# Changes to an antibody Fv against the flagellar protein FlbD

Target, FlbD from Clostridiaceae: MIKLTGLNNREFYLNCELIEKIEVTPDTIISTTSDKKYVVKESPEVIIKSIIDFKRKYMMSIPEVIK

Starting heavy and light chains, each numbered sequentially: VH: QVQLKQSGPGLVQPGGSLSITCTVSGFSLTSYNIHWVRQSPGKGLEWLGVIFTSGSTYYNTPFTSRLSINKDNSKSQVFFKMNSLQSNDTAIYYCARAGHKGSRALKYWGQGTLVTVSA VL: DIQMTQSPVILSVSPGERVSFSCRASQSISLALHWYQQRTNGSPRLLIKYVDMLLSGIPSRFSGSGSGTDFTLSINSVESEDIADYYCQQELDLPWTFGAGTKLELK

Folding the sequences together gives this model.
């Protein structure tokens, strides 16, 4: 799960495995595999960094699967 | 190589107008937004506005009545114009661009244009 | 508007010392925080983007940390070339806003 901010300043969590596409028009729009769309304040680079940081923490917490 | 070059310094009388041309090279204005930031003794670094790839603009609220940003994609030029300058508008004005698409971090900066509003 | 508060105003240190620069946002800005260095007569130079990502060519003695509202830039061993002003900037909301800066000087 990654934390995101909607245009109304309300935070929500998204399963990053459901992200199909991230677009800028000029707002940042996340499209899910179920065709739901979320407009968020974060830039694509913040979103990608959040995913990487989440996956890094996940890999560190799996004792039998390291590396 | 990405470069942003700004037109030279200006001396403006109170109530006068400021015009700065930011000429870009190494990228297309159809691919990247151009931001404007100024730096003054009174307010430090202050974001002024942006011109998007589409040509639409967004200005910081205090400047909406007197700031106009335009561009010519074919000439690789962005035109910054501000009217009704006063002494507290004395600052160094910068144009800037993000490092890559999907980023908002301003990696590339013009050399700055010193604008002095005379007493 | 999101206010960015930097402290202290001035850091005076000896070469080789570790220093830390504080930046606080008036509301959560997630990871949308950048650090700039500005030397005398220079344009701002992006040092670190998105909290902890060093730009190419930036010495590894620079690092960043934090999230949400509280962020830190660190230099683990200050060198004379590091004498400059340091600014944080948030990108989450327009208008983008900068801190007032911290001046690093050598004793």
């Amino acid at each position: 799960m990654i934390k995101l901010t909607g245009l109304n300043n309300r935070e929500f969590y998204l399963n990053c495995e459901l992200i199909e596409k991230i677009e800028v028009t000029p707002d940042t729009i996340i499209s899910t595999t179920s065709d739901k769309k979320y407009v968020v304040k974060e830039s694509p680079e913040v979103i990608i960094k959040s995913i990487i940081d989440f996956k890094r923490k996940y890999m560190m917490s799996i004792p039998e699967v390291i590396k | 190589q990405v470069q942003l070059k700004q037109s030279g310094p200006g001396l403006v009388q109170p109530g006068g107008s400021l015009s700065i041309t930011c000429t870009v090279s190494g990228f297309s204005l159809t691919s990247y937004n151009i931001h404007w930031v100024r730096q003054s003794p009174g307010k430090g670094l202050e974001w002024l506005g942006v011109i998007f790839t589409s040509g639409s603009t967004y200005y910081n609220t205090p400047f909406t009545s007197r700031l106009s940003i335009n561009k010519d994609n074919s000439k690789s030029q962005v035109f910054f114009k501000m009217n009704s300058l006063q002494s507290n508008d004395t600052a160094i004005y910068y144009c800037a661009r993000a490092g890559h698409k999907g980023s908002r971090a301003l990696k590339y900066w013009g050399q700055g244009t010193l604008v002095t509003v005379s007493a | 508007d999101i206010q960015m508060t930097q402290s202290p105003v001035i850091l005076s240190v000896s070469p080789g010392e570790r220093v830390s620069f504080s930046c606080r946002a008036s509301q959560s800005i997630s990871l949308a925080l950048h650090w700039y260095q500005q030397r005398t007569n220079g344009s701002p130079r992006l040092l670190i983007k998105y909290v902890d990502m060093l730009l190419s060519g930036i010495p590894s003695r620079f690092s960043g940390s934090g999230s949400g509202t509280d962020f830190t830039l660190s230099i683990n061993s200050v060198e004379s070339e590091d004498i400059a002003d340091y600014y944080c900037q948030q990108e989450l909301d327009l208008p983008w806003t900068f801190g007032a800066g911290t001046k690093l000087e050598l004793k």

Every structure and binding outcome described here is computed, not measured.

## Design 1: light D52S

Q: Does light D52S make this a better or a worse binder?

A: A far worse one, by prediction. Light Asp52 in CDR-L2 forms a salt bridge with target Lys49. Serine removes the negative charge, and the antibody can no longer be placed reliably on the target. Aspartate stays.

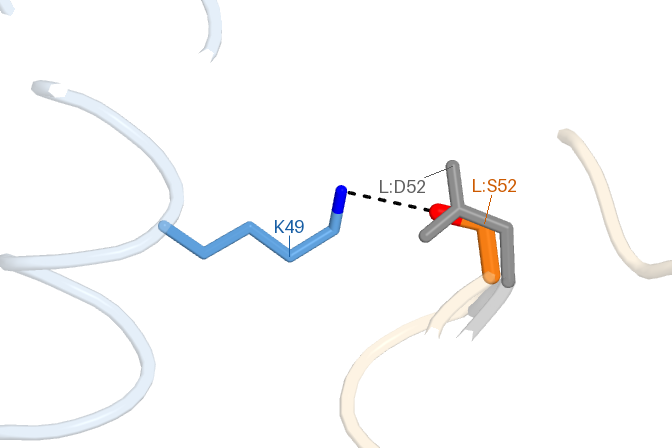
Light D52S beside target Lys49, with the old side chain gray, the new one orange and the target residue blue. The close-ups each come from a single predicted structure, whose polar contacts are dashed; the text follows the consensus of the predictions, so the two can differ.

## Design 2: light D52G

Q: Does light D52G improve binding, or is it a liability?

A: It is a severe predicted liability. Glycine has no side chain to offer target Lys49, and no dependable binding arrangement emerges. The starting design remains the best so far.

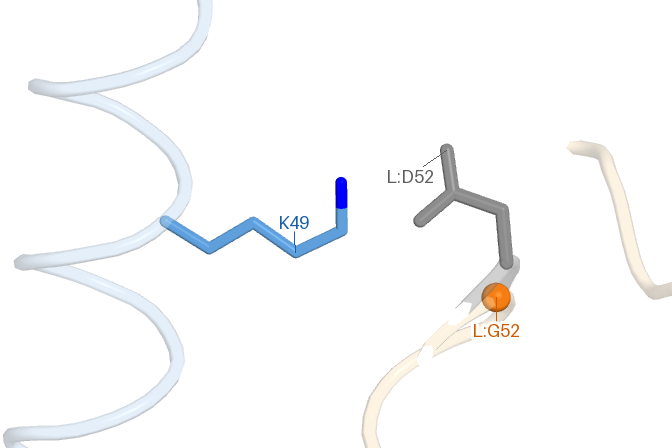
Light D52G beside target Lys49.

## Design 3: light S30N

Q: Should I prioritize light S30N when choosing which binders to make?

A: Yes; predicted binding rises. Light Ser30 in CDR-L1 only grazes target Glu42 and Val46. Asparagine hydrogen-bonds to Glu42 and the backbone of target Lys3, probably because its amide reaches farther than a hydroxyl. This becomes the best design so far.

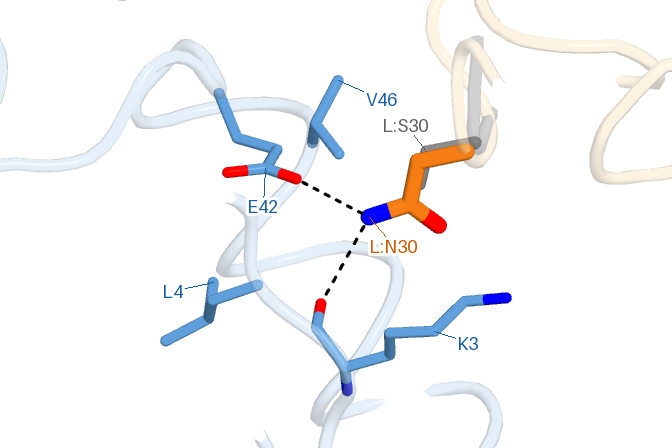
Light S30N with target Lys3, Leu4, Glu42 and Val46.

## Design 4: light Q27E

Q: Is binding diminished in the light Q27E variant?

A: No, modelled binding is about the same. Light Gln27 in CDR-L1 just brushes target Asn9, and glutamate makes no lasting contact, so little seems to be at stake. The change is not kept.

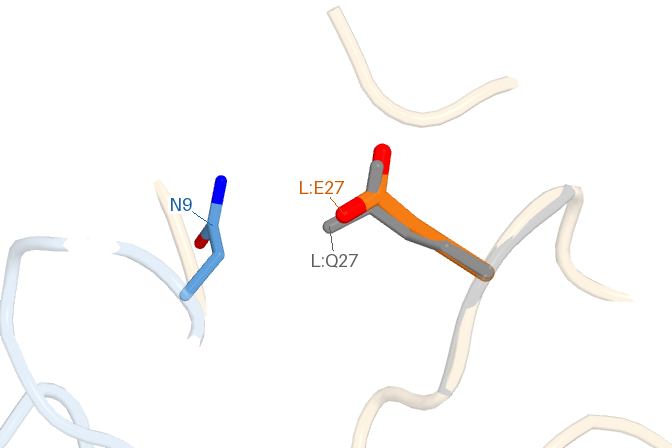
Light Q27E with target Asn9.

## Design 5: light D52A

Q: Could light D52A cost the binder some of its grip?

A: Yes, the predicted grip loosens sharply. Alanine's methyl group cannot replace the salt bridge to target Lys49, and the complex becomes uncertain even with light Asn30 present. Aspartate stays.

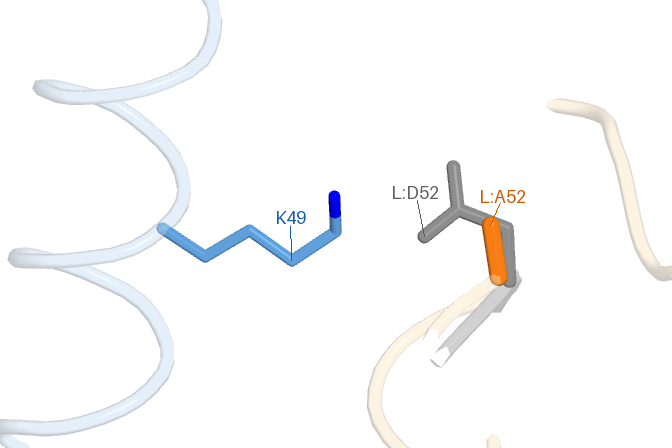
Light D52A beside target Lys49.

## Design 6: light S28L

Q: Is light S28L neutral as far as binding goes?

A: No, it is predicted to be detrimental. Light Ser28 in CDR-L1 hydrogen-bonds to target Glu11. Leucine's nonpolar side chain cannot do so and merely skims the glutamate, which likely explains the loss. Serine stays.

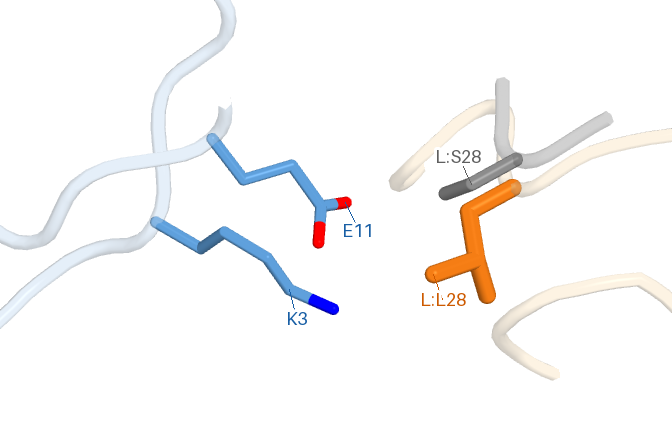
Light S28L with target Lys3 and Glu11.

## Design 7: light D93N

Q: Does light D93N give a better or a worse binder?

A: Neither; predicted binding stays comparable. Light Asp93 in CDR-L3 rests against target Lys41 and forms a salt bridge with it. Asparagine keeps the packing and substitutes a hydrogen bond, while heavy Ser103 settles against target Glu45. The charge appears dispensable, but the change is not adopted.

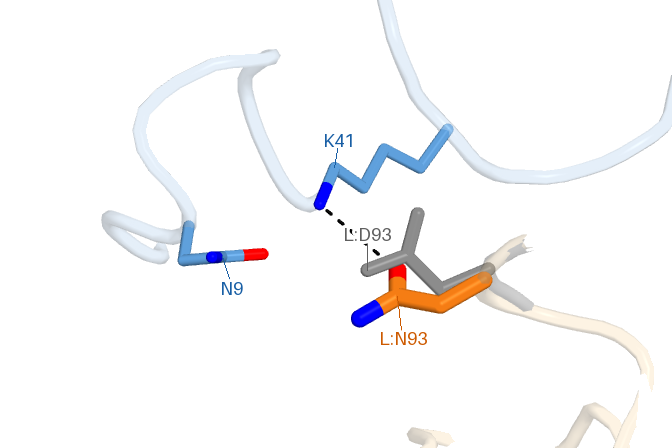
Light D93N with target Asn9 and Lys41.

## Design 8: light D52S

Q: With light Asn30 in place, is light D52S an improvement or a liability?

A: It is a predicted liability. The salt bridge to target Lys49 becomes a hydrogen bond, apparently a poorer substitute. Unlike in design 1, the complex remains well defined, suggesting that light Asn30 cushions the loss. Aspartate stays.

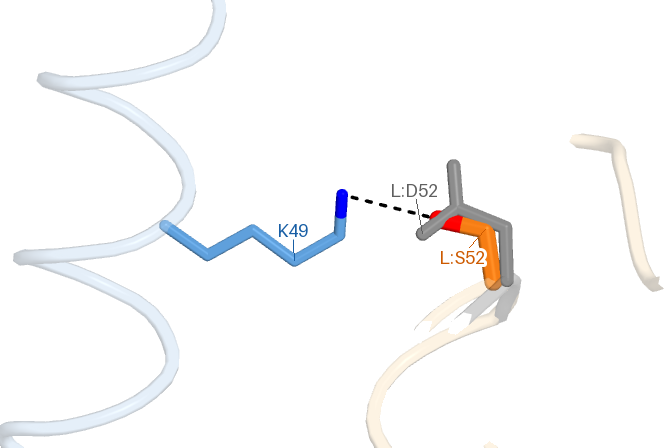
Light D52S beside target Lys49.

## Design 9: light D93G

Q: Should I prioritize light D93G?

A: There is no particular reason to; computed binding is about unchanged. Glycine gives up both the salt bridge and the packing with target Lys41, leaving only a faint contact. That pairing seems to contribute little, though aspartate is retained.

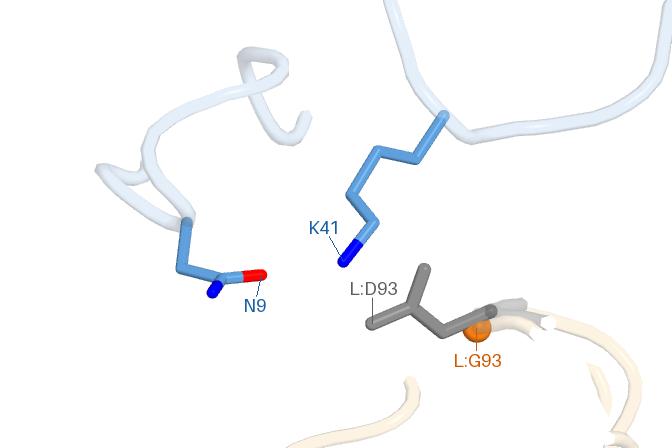
Light D93G with target Asn9 and Lys41.

## Design 10: light D52T

Q: Is binding diminished in the light D52T variant?

A: Yes, predicted binding is diminished. Like serine, threonine trades the salt bridge to target Lys49 for a hydrogen bond. A neutral hydroxyl seems to replace the carboxylate only in part, and aspartate stays.

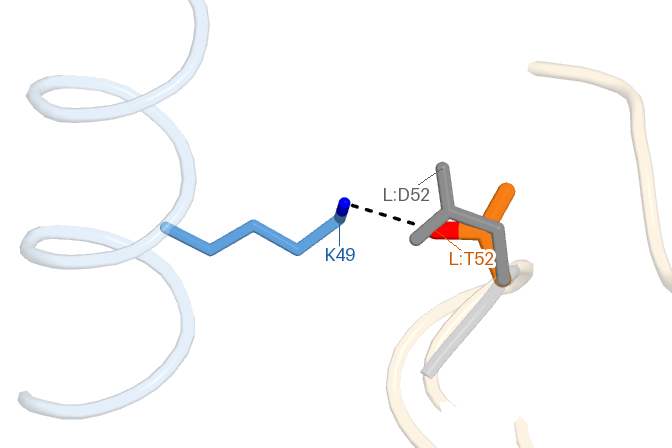
Light D52T beside target Lys49.

## Design 11: light Y50E

Q: Could light Y50E cost the binder some of its grip?

A: Yes, the modelled grip loosens greatly. Light Tyr50 in CDR-L2 hydrogen-bonds to target Ser43 and lies against Glu45, Val46 and Lys49 on the target helix. With glutamate, no convincing complex emerges. Losing the ring's broad surface and bringing an acid near target Glu45 may both matter. Tyrosine stays.

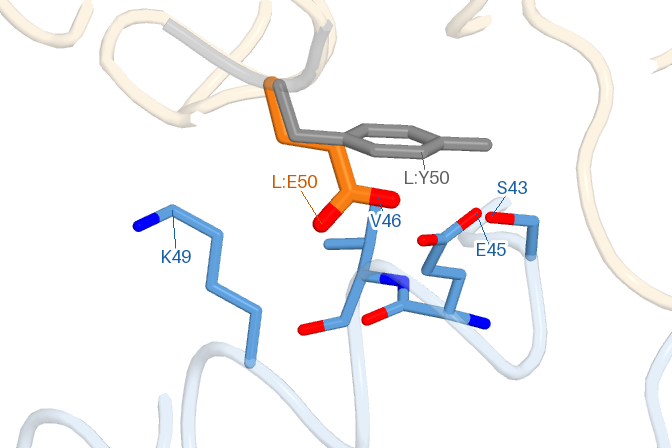
Light Y50E laid onto the earlier design's pose, with target Ser43, Glu45, Val46 and Lys49.

## Design 12: heavy F52I

Q: Is heavy F52I a neutral change?

A: No, it is expected to be detrimental. Heavy Phe52 in CDR-H2 sits against Pro26 in a target loop. Isoleucine does too, but light Asp93 loses its packing against target Lys41. A flat aromatic face may suit the proline ring better than a branched chain does. The change is dropped.

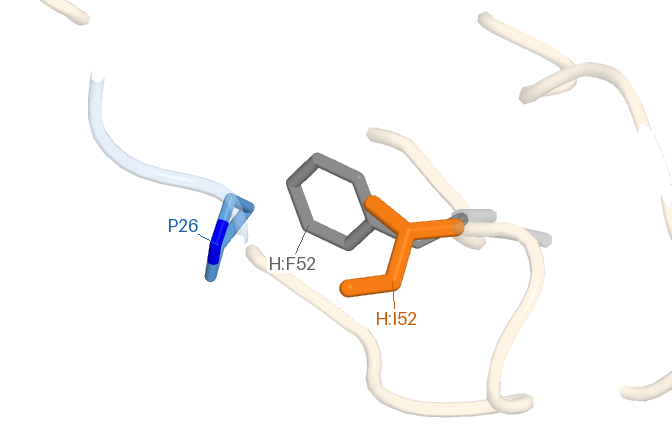
Heavy F52I beside target Pro26.

## Design 13: light L92V

Q: Does light L92V turn this into a better or a worse binder?

A: A much worse binder is predicted. Light Leu92 in CDR-L3 nestles against target Lys41 and Glu42. With valine, the antibody's placement becomes uncertain, perhaps because the shorter, beta-branched side chain cannot fill the same space. Leucine stays.

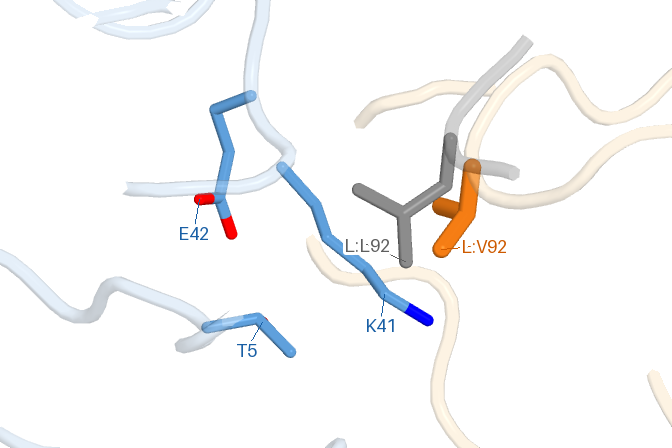
Light L92V with target Thr5, Lys41 and Glu42.

## Design 14: heavy R104L

Q: Does heavy R104L improve binding, or is it a liability?

A: It is a major predicted liability. Heavy Arg104 in CDR-H3 hydrogen-bonds to the target's Thr28 and Lys41 backbone, and leans on its Ser43. Leucine has neither the reach nor the side-chain donors for those bonds, which may be why no reliable complex is found. Arginine stays.

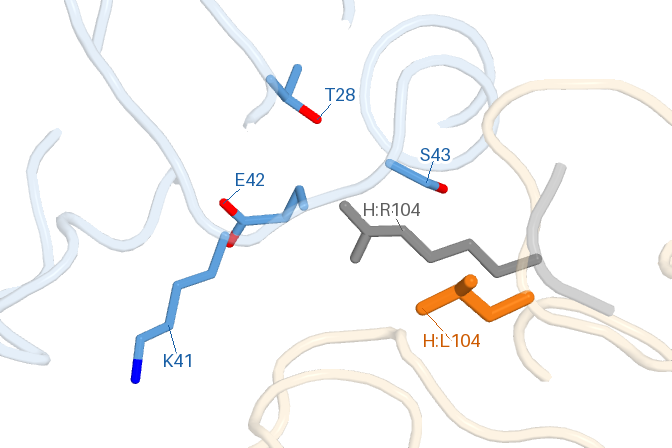
Heavy R104L laid onto the earlier design's pose, with target Thr28, Lys41, Glu42 and Ser43.

## Design 15: heavy F52Y

Q: Should I prioritize heavy F52Y?

A: Yes; computed binding rises. Tyrosine, like phenylalanine, rests against target Pro26, consistent with a preference for an aromatic ring. Its hydroxyl shows no new bond to the target, so the contacts do not explain the gain. The change joins light S30N in the best design so far.

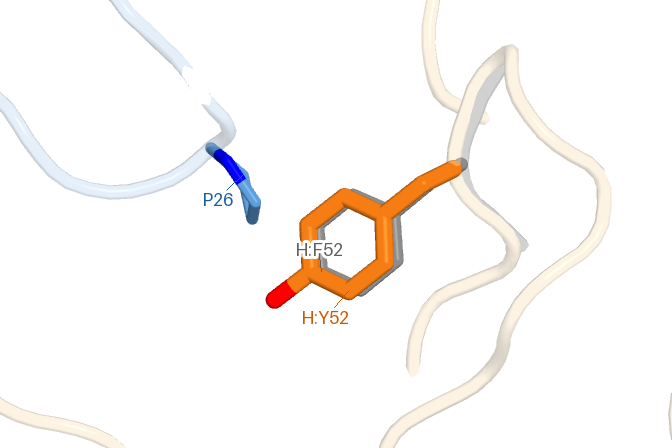
Heavy F52Y beside target Pro26.

## Design 16: light D52L

Q: Is binding diminished in the light D52L variant?

A: Yes, predicted binding is greatly diminished. Leucine branches as aspartate does but offers target Lys49 neither a charge nor a hydrogen bond, and the complex is left poorly defined. Shape alone seems insufficient. Aspartate stays.

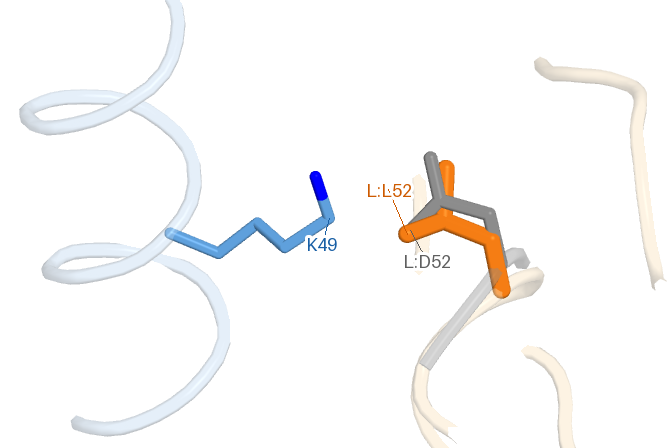
Light D52L beside target Lys49.

## Design 17: light N30S

Q: Could light N30S cost the binder some of its grip?

A: Yes, the predicted grip loosens. Returning to serine removes the hydrogen bonds to the target's Lys3 backbone and Glu42, leaving glancing contact with its Glu42 and Val46. Light Ser28 also loses its bond to target Glu11, so asparagine may help position CDR-L1. Asparagine stays.

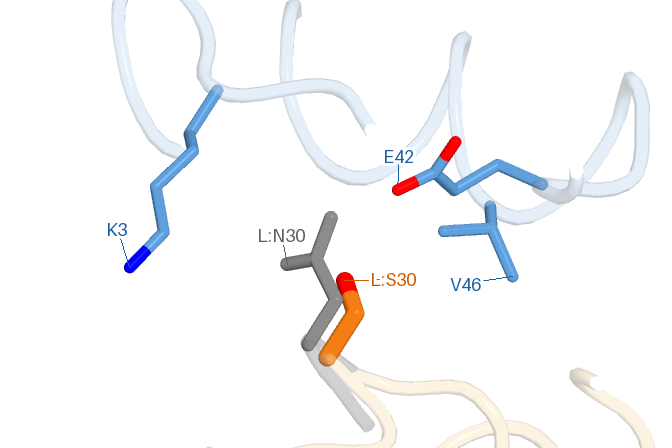
Light N30S with target Lys3, Glu42 and Val46.

## Design 18: light A32S

Q: Is light A32S neutral as far as binding goes?

A: No, it is predicted to be beneficial. Light Ala32 in CDR-L1 grazes target Val46, and serine brushes target Glu42 as well. Elsewhere, heavy Ser103 gains packing against target Glu45, while light Asp52 comes close to the like-charged target Asp53. Light Leu31 and Asp93 lose their packing against target Lys49 and Lys41, respectively. These mixed shifts do not clearly explain the gain. The change is kept.

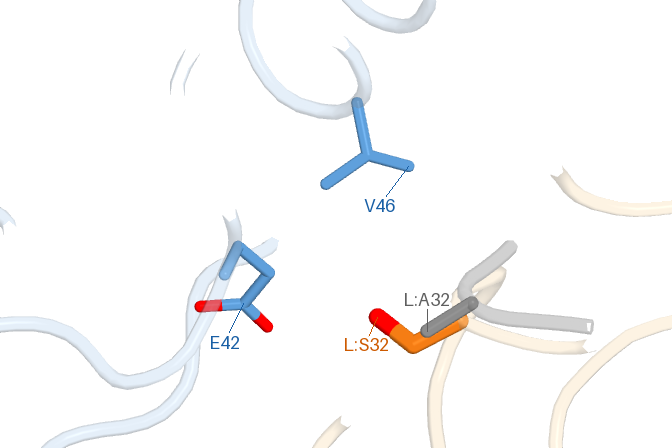
Light A32S with target Glu42 and Val46.

## Light S30N + heavy F52Y + light A32S

Design 18 carries these three changes and is the best overall. It is predicted to bind far better than the starting design, with a confidently modelled interface.

Its sequence: VH: QVQLKQSGPGLVQPGGSLSITCTVSGFSLTSYNIHWVRQSPGKGLEWLGVIYTSGSTYYNTPFTSRLSINKDNSKSQVFFKMNSLQSNDTAIYYCARAGHKGSRALKYWGQGTLVTVSA VL: DIQMTQSPVILSVSPGERVSFSCRASQSINLSLHWYQQRTNGSPRLLIKYVDMLLSGIPSRFSGSGSGTDFTLSINSVESEDIADYYCQQELDLPWTFGAGTKLELK

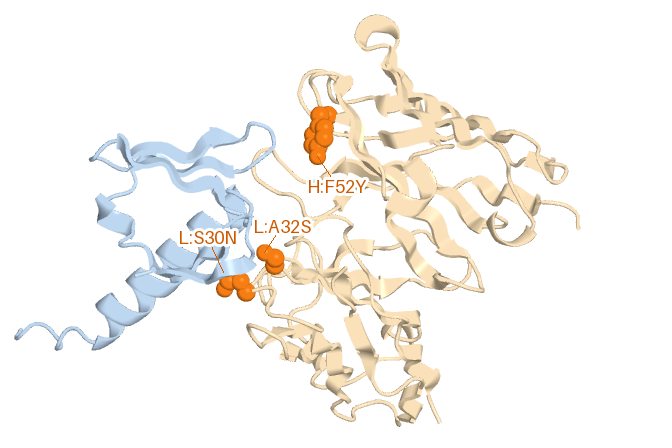
The final complex, with the target pale blue, the binder pale orange and the changed side chains as orange spheres.

## What this target wants from a binder

At the target helix, the predictions favor light Asp52 paired with target Lys49, and the ring of light Tyr50 lying across target Glu45, Val46 and Lys49. Heavy His100, Gly102 and Ser103 and light Lys49 also engage target Glu45, though no design tests them.

Around the target loop from Lys41 to Ser43, they favor leucine's nonpolar bulk at light 92 and arginine's long, hydrogen-bonding side chain at heavy 104. Against target Pro26, they favor an aromatic ring at heavy 52, with tyrosine the best of those tried. In CDR-L1, they favor compact polar side chains: light Ser28, Asn30 and Ser32.

The predictions argue against neutralizing light Asp52, putting an acid at light 50, shortening light Leu92 or Asn30, and placing aliphatic side chains at light 28, heavy 52 or heavy 104. Light 27 and 93 tolerate the changes tried. Salt bridges are therefore worth judging individually: the one to target Lys49 appears central to predicted binding, while the one to target Lys41 appears optional.